# Antibody Fv variants against Msed_0897

The target is UPF0248 protein Msed_0897 from Metallosphaera sedula.

Target sequence: MTIKDELNRILWTRRDLENYSVLIVDRFKGLVEIPFPRIERVDNTYIYLDDDTVIPIHRVMEIRMKGQVIWSRTANRR

Starting Fv: VH: EVQLVQSGAEVKKPGASVKVSCKASGYTFTNSAIHWVRQAPGQGLEWIGGILTDSDEIKYRQKFQGRVTMTADTSTSTVYMELSSLRSEDTAVYYCARLKREIKGGTVTFSVDVWGQGTLVTVSS VL: DVQVTQSPSSLSASVGDRVTITCRSSQSLLDNGIYSSLSWYLHKPGKAPQLLIYEISDRASGVPDRFSGSGSGTDFTLTISSLQPEDFATYYCMQDSANVLTFGQGTKVEIK

Predicted complex (target, then binder):
């Protein structure tokens, strides 16, 4: 299961996107949490936000739902 | 104007395959999904499956699992549906239809709002 | 699997009549965060289906206000307040559950 597959599953099957967020690595700010309602679309390489920000998908470390980790890069590297 | 334009009618023998194309125009192809729906003579509408246009995320109705393949080509804004091992009961008009996704206040809504003109596929011996 | 049943299977009506079609789903639209909704379509021979109502009660663009949708849970209704000549067609409800679509069997509205 790829990170793209998990992001798209949530984006295309859930009504309650405000309960979901991604945790990304920012080289200046460290870990940054971005709510799913800010995500417009995802492709194989990037996440596209509502303010034209483009985030490389490999920077996603976790997906959270109501603060609970539901996907983790380290757990899925095995 | 949003349009879905499908390939022309096909006549096939039992056991063959058919590949129907659906070309989209007038909207942003990469932020939508396409569903395929058919209607056999004298029957109602039957969902076949759907594909996300900028992803490999695909769902098929269980009875078509193993016989149907859907692909998308974002460079030509075209979706394809291929149905294999054709039988006479696969004779139908096949439609592609756009699934539109919108977000309002953190809540997502979907609608299947634009349909192609239909492609008649006839399977006869 | 979701099952969707329409009632009646057919009806005869005159121009100006109020028409009501019902749709019952085996799976409630209860909100547990998973997307689920109900829509209504009009379909005439030789033409593509046309979206009338989505999200239970929202009219699609260009759909006249004589068409209205209502309902909740498992029971849903399409109402045509004053039937017009162009409304003689087959009507389908459709439940979308996380992008798995299920159509009702259809209701044919015929001229009396």
């Amino acid at each position: 299961m790829t990170i793209k597959d998990e992001l798209n599953r949530i984006l295309w099957t859930r009504r309650d996107l405000e309960n979901y967020s991604v945790l990304i690595v920012d080289r200046f700010k460290g870990l940054v949490e971005i709510p799913f309602p800010r995500i417009e679309r995802v492709d194989n390489t990037y996440i596209y936000l509502d303010d034209d920000t483009v985030i490389p998908i490999h920077r996603v470390m976790e997906i959270r739902m109501k603060g609970q980790v539901i996907w983790s890069r380290t757990a899925n590297r095995r | 104007e949003v349009q879905l334009v499908q390939s022309g009618a096909e006549v096939k023998k039992p056991g063959a395959s058919v590949k129907v194309s659906c070309k989209a125009s007038g909207y942003t192809f990469t932020n939508s999904a396409i569903h395929w729906v058919r209607q056999a003579p004298g029957q109602g509408l039957e969902w076949i499956g759907g594909i996300l246009t900028d992803s490999d995320e695909i769902k098929y109705r269980q009875k078509f699992q193993g016989r149907v393949t859907m692909t998308a080509d974002t460079s030509t804004s075209t979706v394809y549906m291929e149905l294999s091992s054709l039988r006479s009961e696969d004779t139908a008009v096949y439609y592609c239809a756009r699934l539109k996704r919108e977000i309002k206040g953190g809540t997502v809504t979907f609608s299947v709002d634009v349909w192609g003109q239909g492609t008649l596929v006839t399977v006869s011996s | 699997d979701v099952q969707v049943t329409q009632s009646p299977s057919s009806l005869s009506a005159s121009v100006g009549d109020r028409v009501t079609i019902t749709c019952r789903s085996s799976q409630s639209l209860l909100d547990n965060g998973i997307y689920s909704s109900l829509s209504w379509y009009l379909h005439k021979p030789g033409k593509a289906p046309q979206l009338l109502i989505y999200e239970i009660s929202d009219r699609a663009s260009g759909v006249p206000d004589r068409f209205s949708g209502s309902g909740s849970g498992t029971d849903f209704t399409l109402t045509i307040s004053s039937l017009q000549p162009e409304d003689f067609a087959t009507y389908y409800c459709m439940q979308d559950s996380a992008n798995v679509l299920t159509f009702g069997q259809g209701t044919k509205v015929e001229i009396k």

All structures and binding effects described here are computed, not measured.

## The Trp12 contacts and CDR-H3

The first mutant carries phenylalanine in place of H:Ala33 (CDR-H1) and glycine in place of L:Ala98 (CDR-L3), and ranks level with the start, which is retained. (H: and L: mark the binder's heavy and light chains, each numbered sequentially; target residues have no prefix.) The phenyl ring lies against Trp12, as the alanine methyl did, while glycine gives up most of the contact with Thr13. New hydrogen bonds to Asn8 and Lys4 elsewhere bring no net benefit.

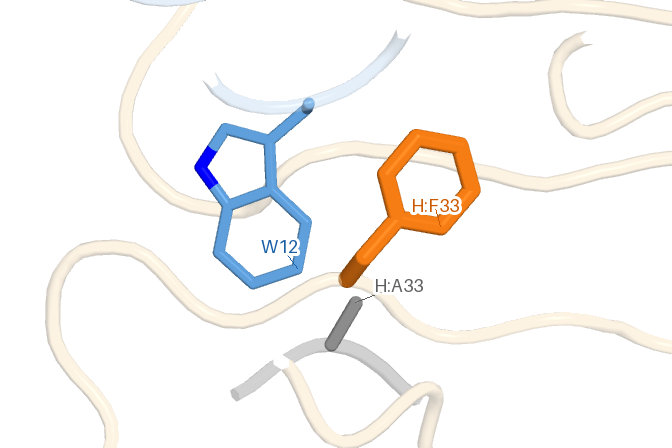
Phenylalanine in place of H:Ala33 beside Trp12, with the old side chain gray, the new one orange and the target blue. Each close-up shows one of several predicted models, with close polar atoms joined by dashes; the text follows the consensus of the predictions, so the two can differ.

With glutamine in place of H:Thr107 and alanine in place of H:Val108, both in CDR-H3, predicted binding is stronger, and this becomes the best design so far. Glutamine packs against Arg15, which threonine only grazed. Position 108 trades its packing on Arg15 for a main-chain hydrogen bond to that residue and contact with Leu17, while H:Gly106 pairs with the Glu18 backbone. The loop may now fit the target's main chain more closely, though neither substitution can be credited alone.

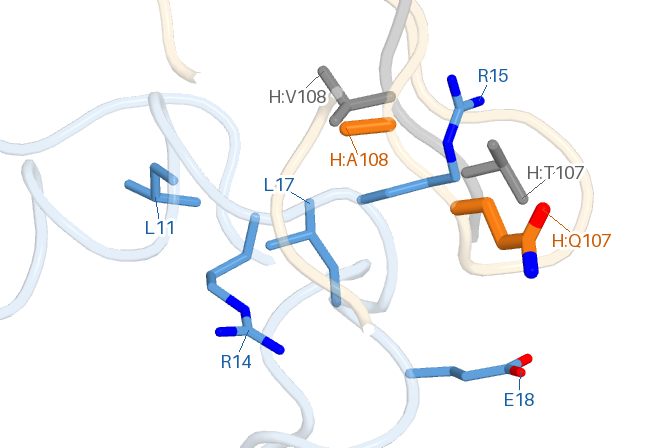
Glutamine in place of H:Thr107 and alanine in place of H:Val108, with Arg15, Leu17 and Glu18.

Glutamine in place of L:Leu30 (CDR-L1) with leucine in place of L:Asn99 (CDR-L3) leaves the ranking about the same, and neither is kept. Position 30 makes no steady target contact in either form. At position 99, an amide hydrogen bond to the Trp12 backbone gives way to nonpolar packing on that residue, possibly an even exchange.

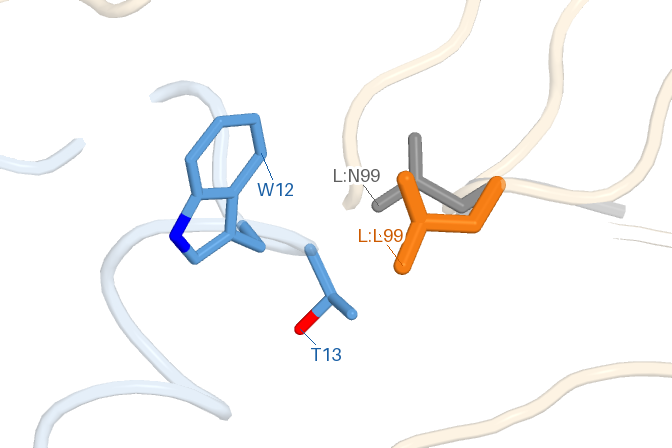
Leucine in place of L:Asn99, with Trp12 and Thr13.

Phenylalanine in place of H:Ile103 (CDR-H3) and tyrosine in place of L:Ser36 (CDR-L1) produce a large predicted loss and are discarded. The phenylalanine keeps Pro37 but leaves Leu17 for Ile39 and Glu40, while the tyrosine retains serine's main-chain hydrogen bond to Arg15. Elsewhere, H:Gly106 loses its pairing with Glu18, and H:Gln107 its packing on Arg15. Added bulk may displace CDR-H3, but this mutant cannot separate the effects of the two rings.

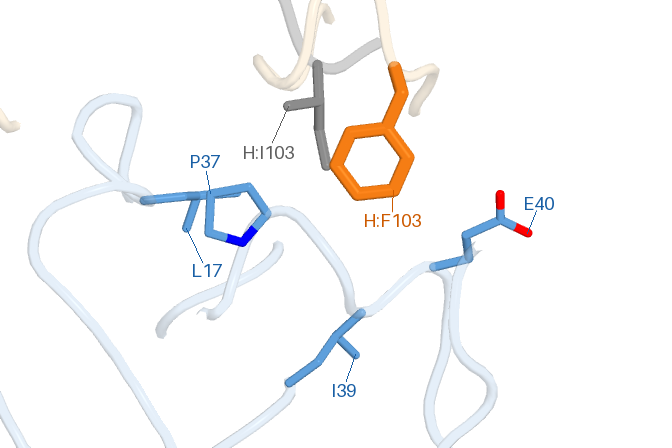
Phenylalanine in place of H:Ile103, with Leu17, Pro37, Ile39 and Glu40.

A mutant with methionine in place of H:Ala33 and glutamine in place of H:Leu99 (CDR-H3) ranks alongside the best design so far and is set aside. Methionine preserves the contact with Trp12, whereas the polar glutamine loses most of leucine's packing there. Either that packing is dispensable or the longer methionine compensates.

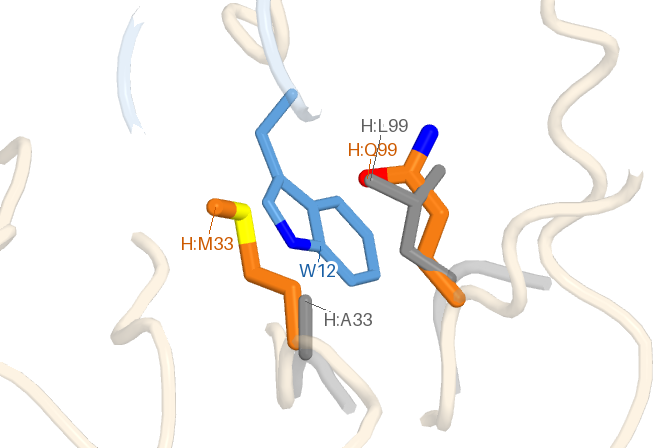
Methionine in place of H:Ala33 and glutamine in place of H:Leu99, with Trp12.

Threonine in place of L:Ser36 and glycine in place of L:Ala98 make no appreciable predicted difference and are not adopted. Position 36 still bonds to Arg15 through its backbone, an interaction that does not require a serine side chain. Glycine again loses most of the packing on Thr13, suggesting that the alanine methyl contributes little.

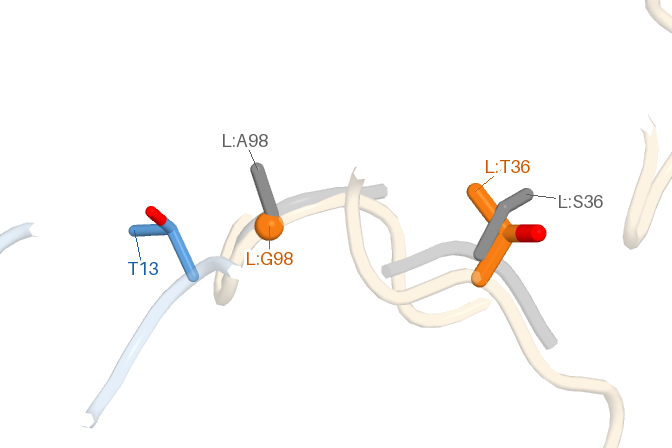
Threonine in place of L:Ser36 and glycine in place of L:Ala98, with Thr13.

## CDR-H2 and the CDR3 loops

Asparagine in place of H:Asp54 (CDR-H2), together with valine in place of H:Ile103, gives a slight predicted gain, and both are carried forward. The neutral amide removes a negative charge near Asp43 and adds a hydrogen bond to the Val42 backbone, while the main-chain bond to Lys4 persists. The shorter valine keeps Pro37 but loses Leu17, and H:Arg101 gains a bond to the Ile39 backbone. Relief of charge repulsion is a plausible cause, although the substitutions are not tested separately.

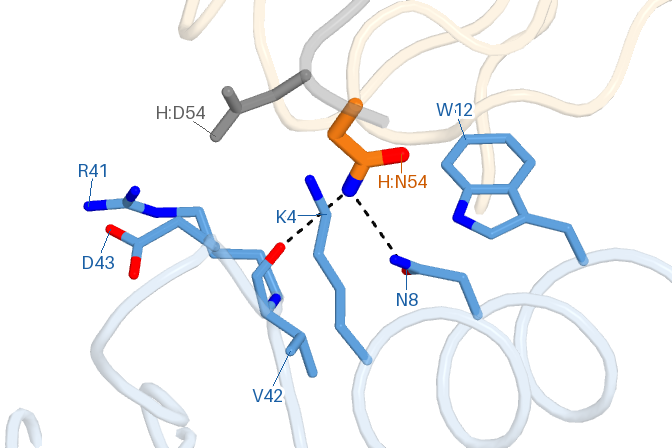
Asparagine in place of H:Asp54, with Lys4, Arg41, Val42 and Asp43.

With leucine in place of H:Phe110 in CDR-H3, predicted binding is essentially unchanged, so phenylalanine stays. The aromatic ring rests against Trp12, which leucine hardly reaches. New packing of L:Tyr35 on Thr13 and Arg14 may offset this, or the ring may simply matter little.

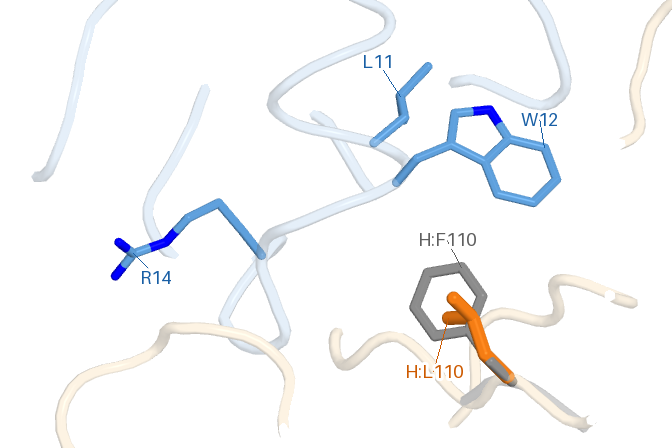
Leucine in place of H:Phe110, with Leu11, Trp12 and Arg14.

Combining asparagine in place of H:Phe110 with leucine in place of L:Asn99 also leaves the ranking level, and the pair is dropped. The small, polar asparagine makes little contact with Trp12. The leucine replaces a hydrogen bond to the Trp12 backbone with packing on Trp12 and Thr13. Again, an aromatic residue at position 110 appears optional.

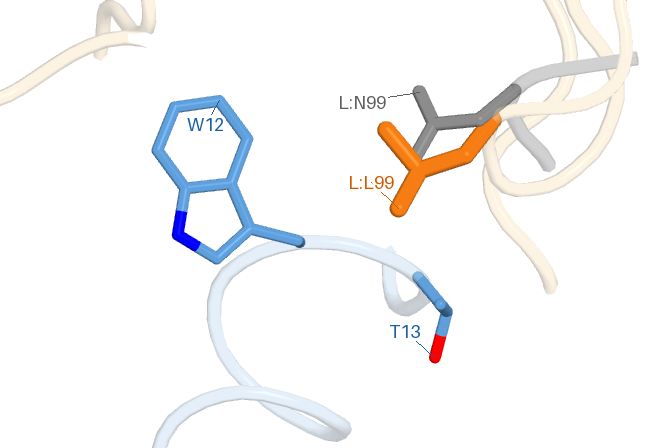
Leucine in place of L:Asn99, beside Trp12 and Thr13.

Glutamine in place of H:Ser55 in CDR-H2 brings neither a predicted gain nor a loss, and serine is retained. Serine only brushes Asn8, and the longer glutamine finds no steady partner. A new salt bridge between H:Asp56 and Lys4 may balance the loss of the bond from H:Asn54 to Val42.

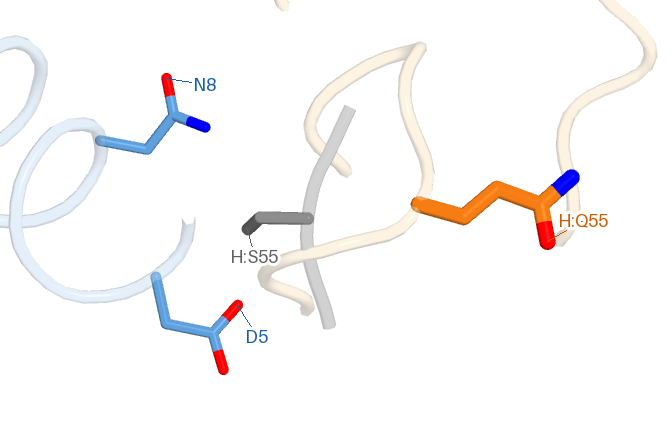
Glutamine in place of H:Ser55, with Asp5 and Asn8.

The mutant with phenylalanine in place of H:Gly106 and tyrosine in place of H:Ala108 ranks far lower than the best design so far and is rejected. Glycine pairs with the backbones of both Leu17 and Glu18; phenylalanine keeps only the Glu18 bond and packs on that residue. Tyrosine retains Leu17 and reaches Leu11 and the Ile39 backbone, but forfeits the main-chain bond to Arg15. H:Arg101 also loses its bond to Ile39, and H:Val103 its contact with Pro37. Together, the rings probably disrupt a close backbone fit that their new contacts cannot replace.

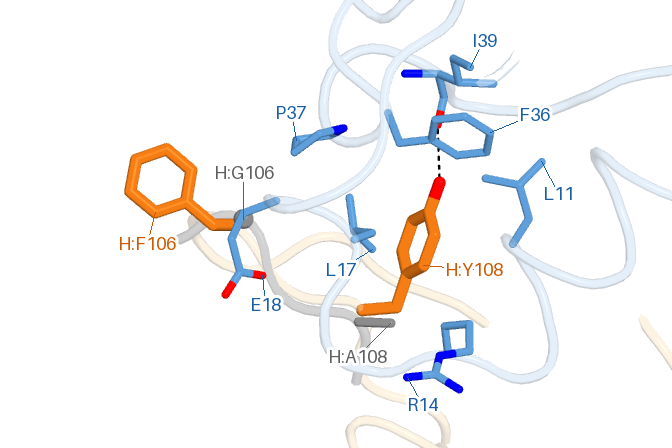
Phenylalanine in place of H:Gly106 and tyrosine in place of H:Ala108, with Leu11, Leu17, Glu18 and Ile39.

## The helix from Asn8 to Thr13

Isoleucine in place of H:Glu57 in CDR-H2 makes predicted binding slightly stronger and joins the best design so far. Glutamate has no steady partner in the preceding design, whereas isoleucine packs against Asn8. The glutamate's unfavorable approach to Asp5, seen at the start, is already absent, so the added packing is the likelier explanation.

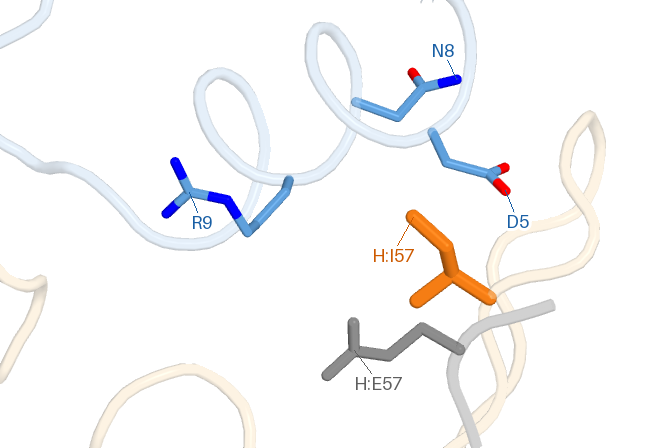
Isoleucine in place of H:Glu57, with Asp5, Asn8 and Arg9.

Tyrosine in place of L:Ser36 and serine in place of L:Ala98 scarcely move the ranking and are not retained. The backbone bond from position 36 to Arg15 survives, and serine adds a hydrogen bond to the Thr13 backbone while preserving alanine's packing. Tolerance of tyrosine here suggests that H:Phe103 drove the large predicted loss when the two were paired, although the backgrounds differ.

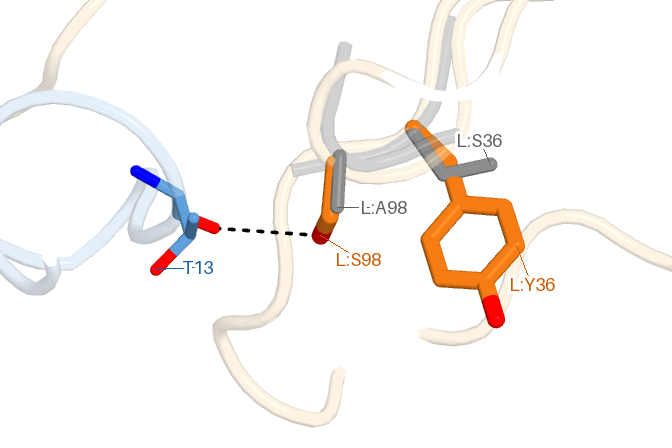
Tyrosine in place of L:Ser36 and serine in place of L:Ala98, with Thr13.

Methionine in place of H:Ala33 and glutamine in place of H:Leu99, now on the updated background, again leave predicted binding about the same and are not kept. As before, methionine maintains packing on Trp12 while glutamine largely withdraws from it.

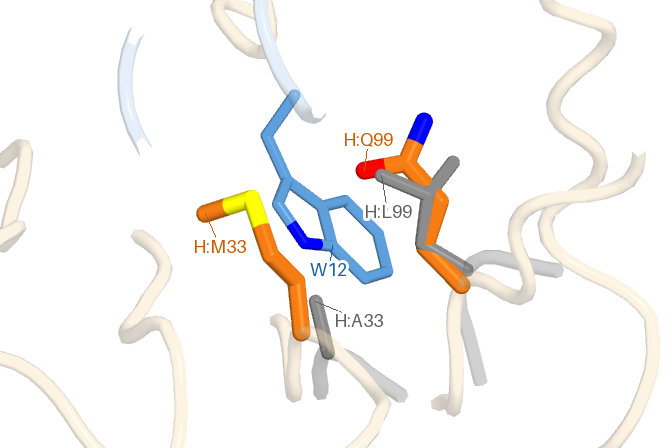
Methionine in place of H:Ala33 and glutamine in place of H:Leu99, around Trp12.

## The whole interface

The best design overall ranks far higher than the start and has a confidently predicted interface. Its retained substitutions are H:Asn54, H:Ile57, H:Val103, H:Gln107 and H:Ala108.

Final Fv: VH: EVQLVQSGAEVKKPGASVKVSCKASGYTFTNSAIHWVRQAPGQGLEWIGGILTNSDIIKYRQKFQGRVTMTADTSTSTVYMELSSLRSEDTAVYYCARLKREVKGGQATFSVDVWGQGTLVTVSS VL: DVQVTQSPSSLSASVGDRVTITCRSSQSLLDNGIYSSLSWYLHKPGKAPQLLIYEISDRASGVPDRFSGSGSGTDFTLTISSLQPEDFATYYCMQDSANVLTFGQGTKVEIK

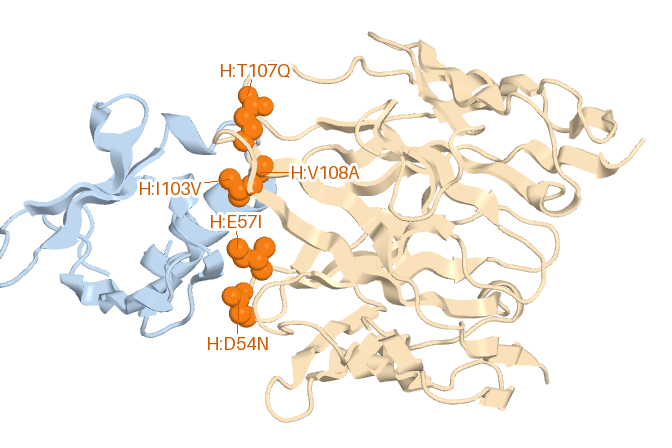
The final complex, with the target pale blue, the binder pale orange and side chains that differ from the start as orange spheres.

The predictions favor a binder that surrounds Trp12 and pairs with the target backbone between Thr13 and Glu18. H:Ala33, H:Leu52, H:Leu99, H:Arg101 and H:Phe110 provide a largely nonpolar surface for the tryptophan, with some latitude at positions 33, 99 and 110. H:Arg101 also bonds to the backbones of Ile39 and Glu40. CDR-L1 holds Thr13 to Arg15 mainly through its main chain, and acidic L:Glu55, never varied here, forms a salt bridge with Arg15.

In CDR-H3, the favored combination has small residues at H:106 and H:108, glutamine at H:107 against Arg15, and a compact aliphatic residue at H:103 against Pro37. In CDR-H2, the predictions lean slightly toward a neutral amide at H:54 near Asp43 and a nonpolar side chain at H:57 against Asn8. The main thing to avoid is aromatic bulk at H:103, H:106 and H:108, which accompanies both large predicted losses, though only in paired substitutions.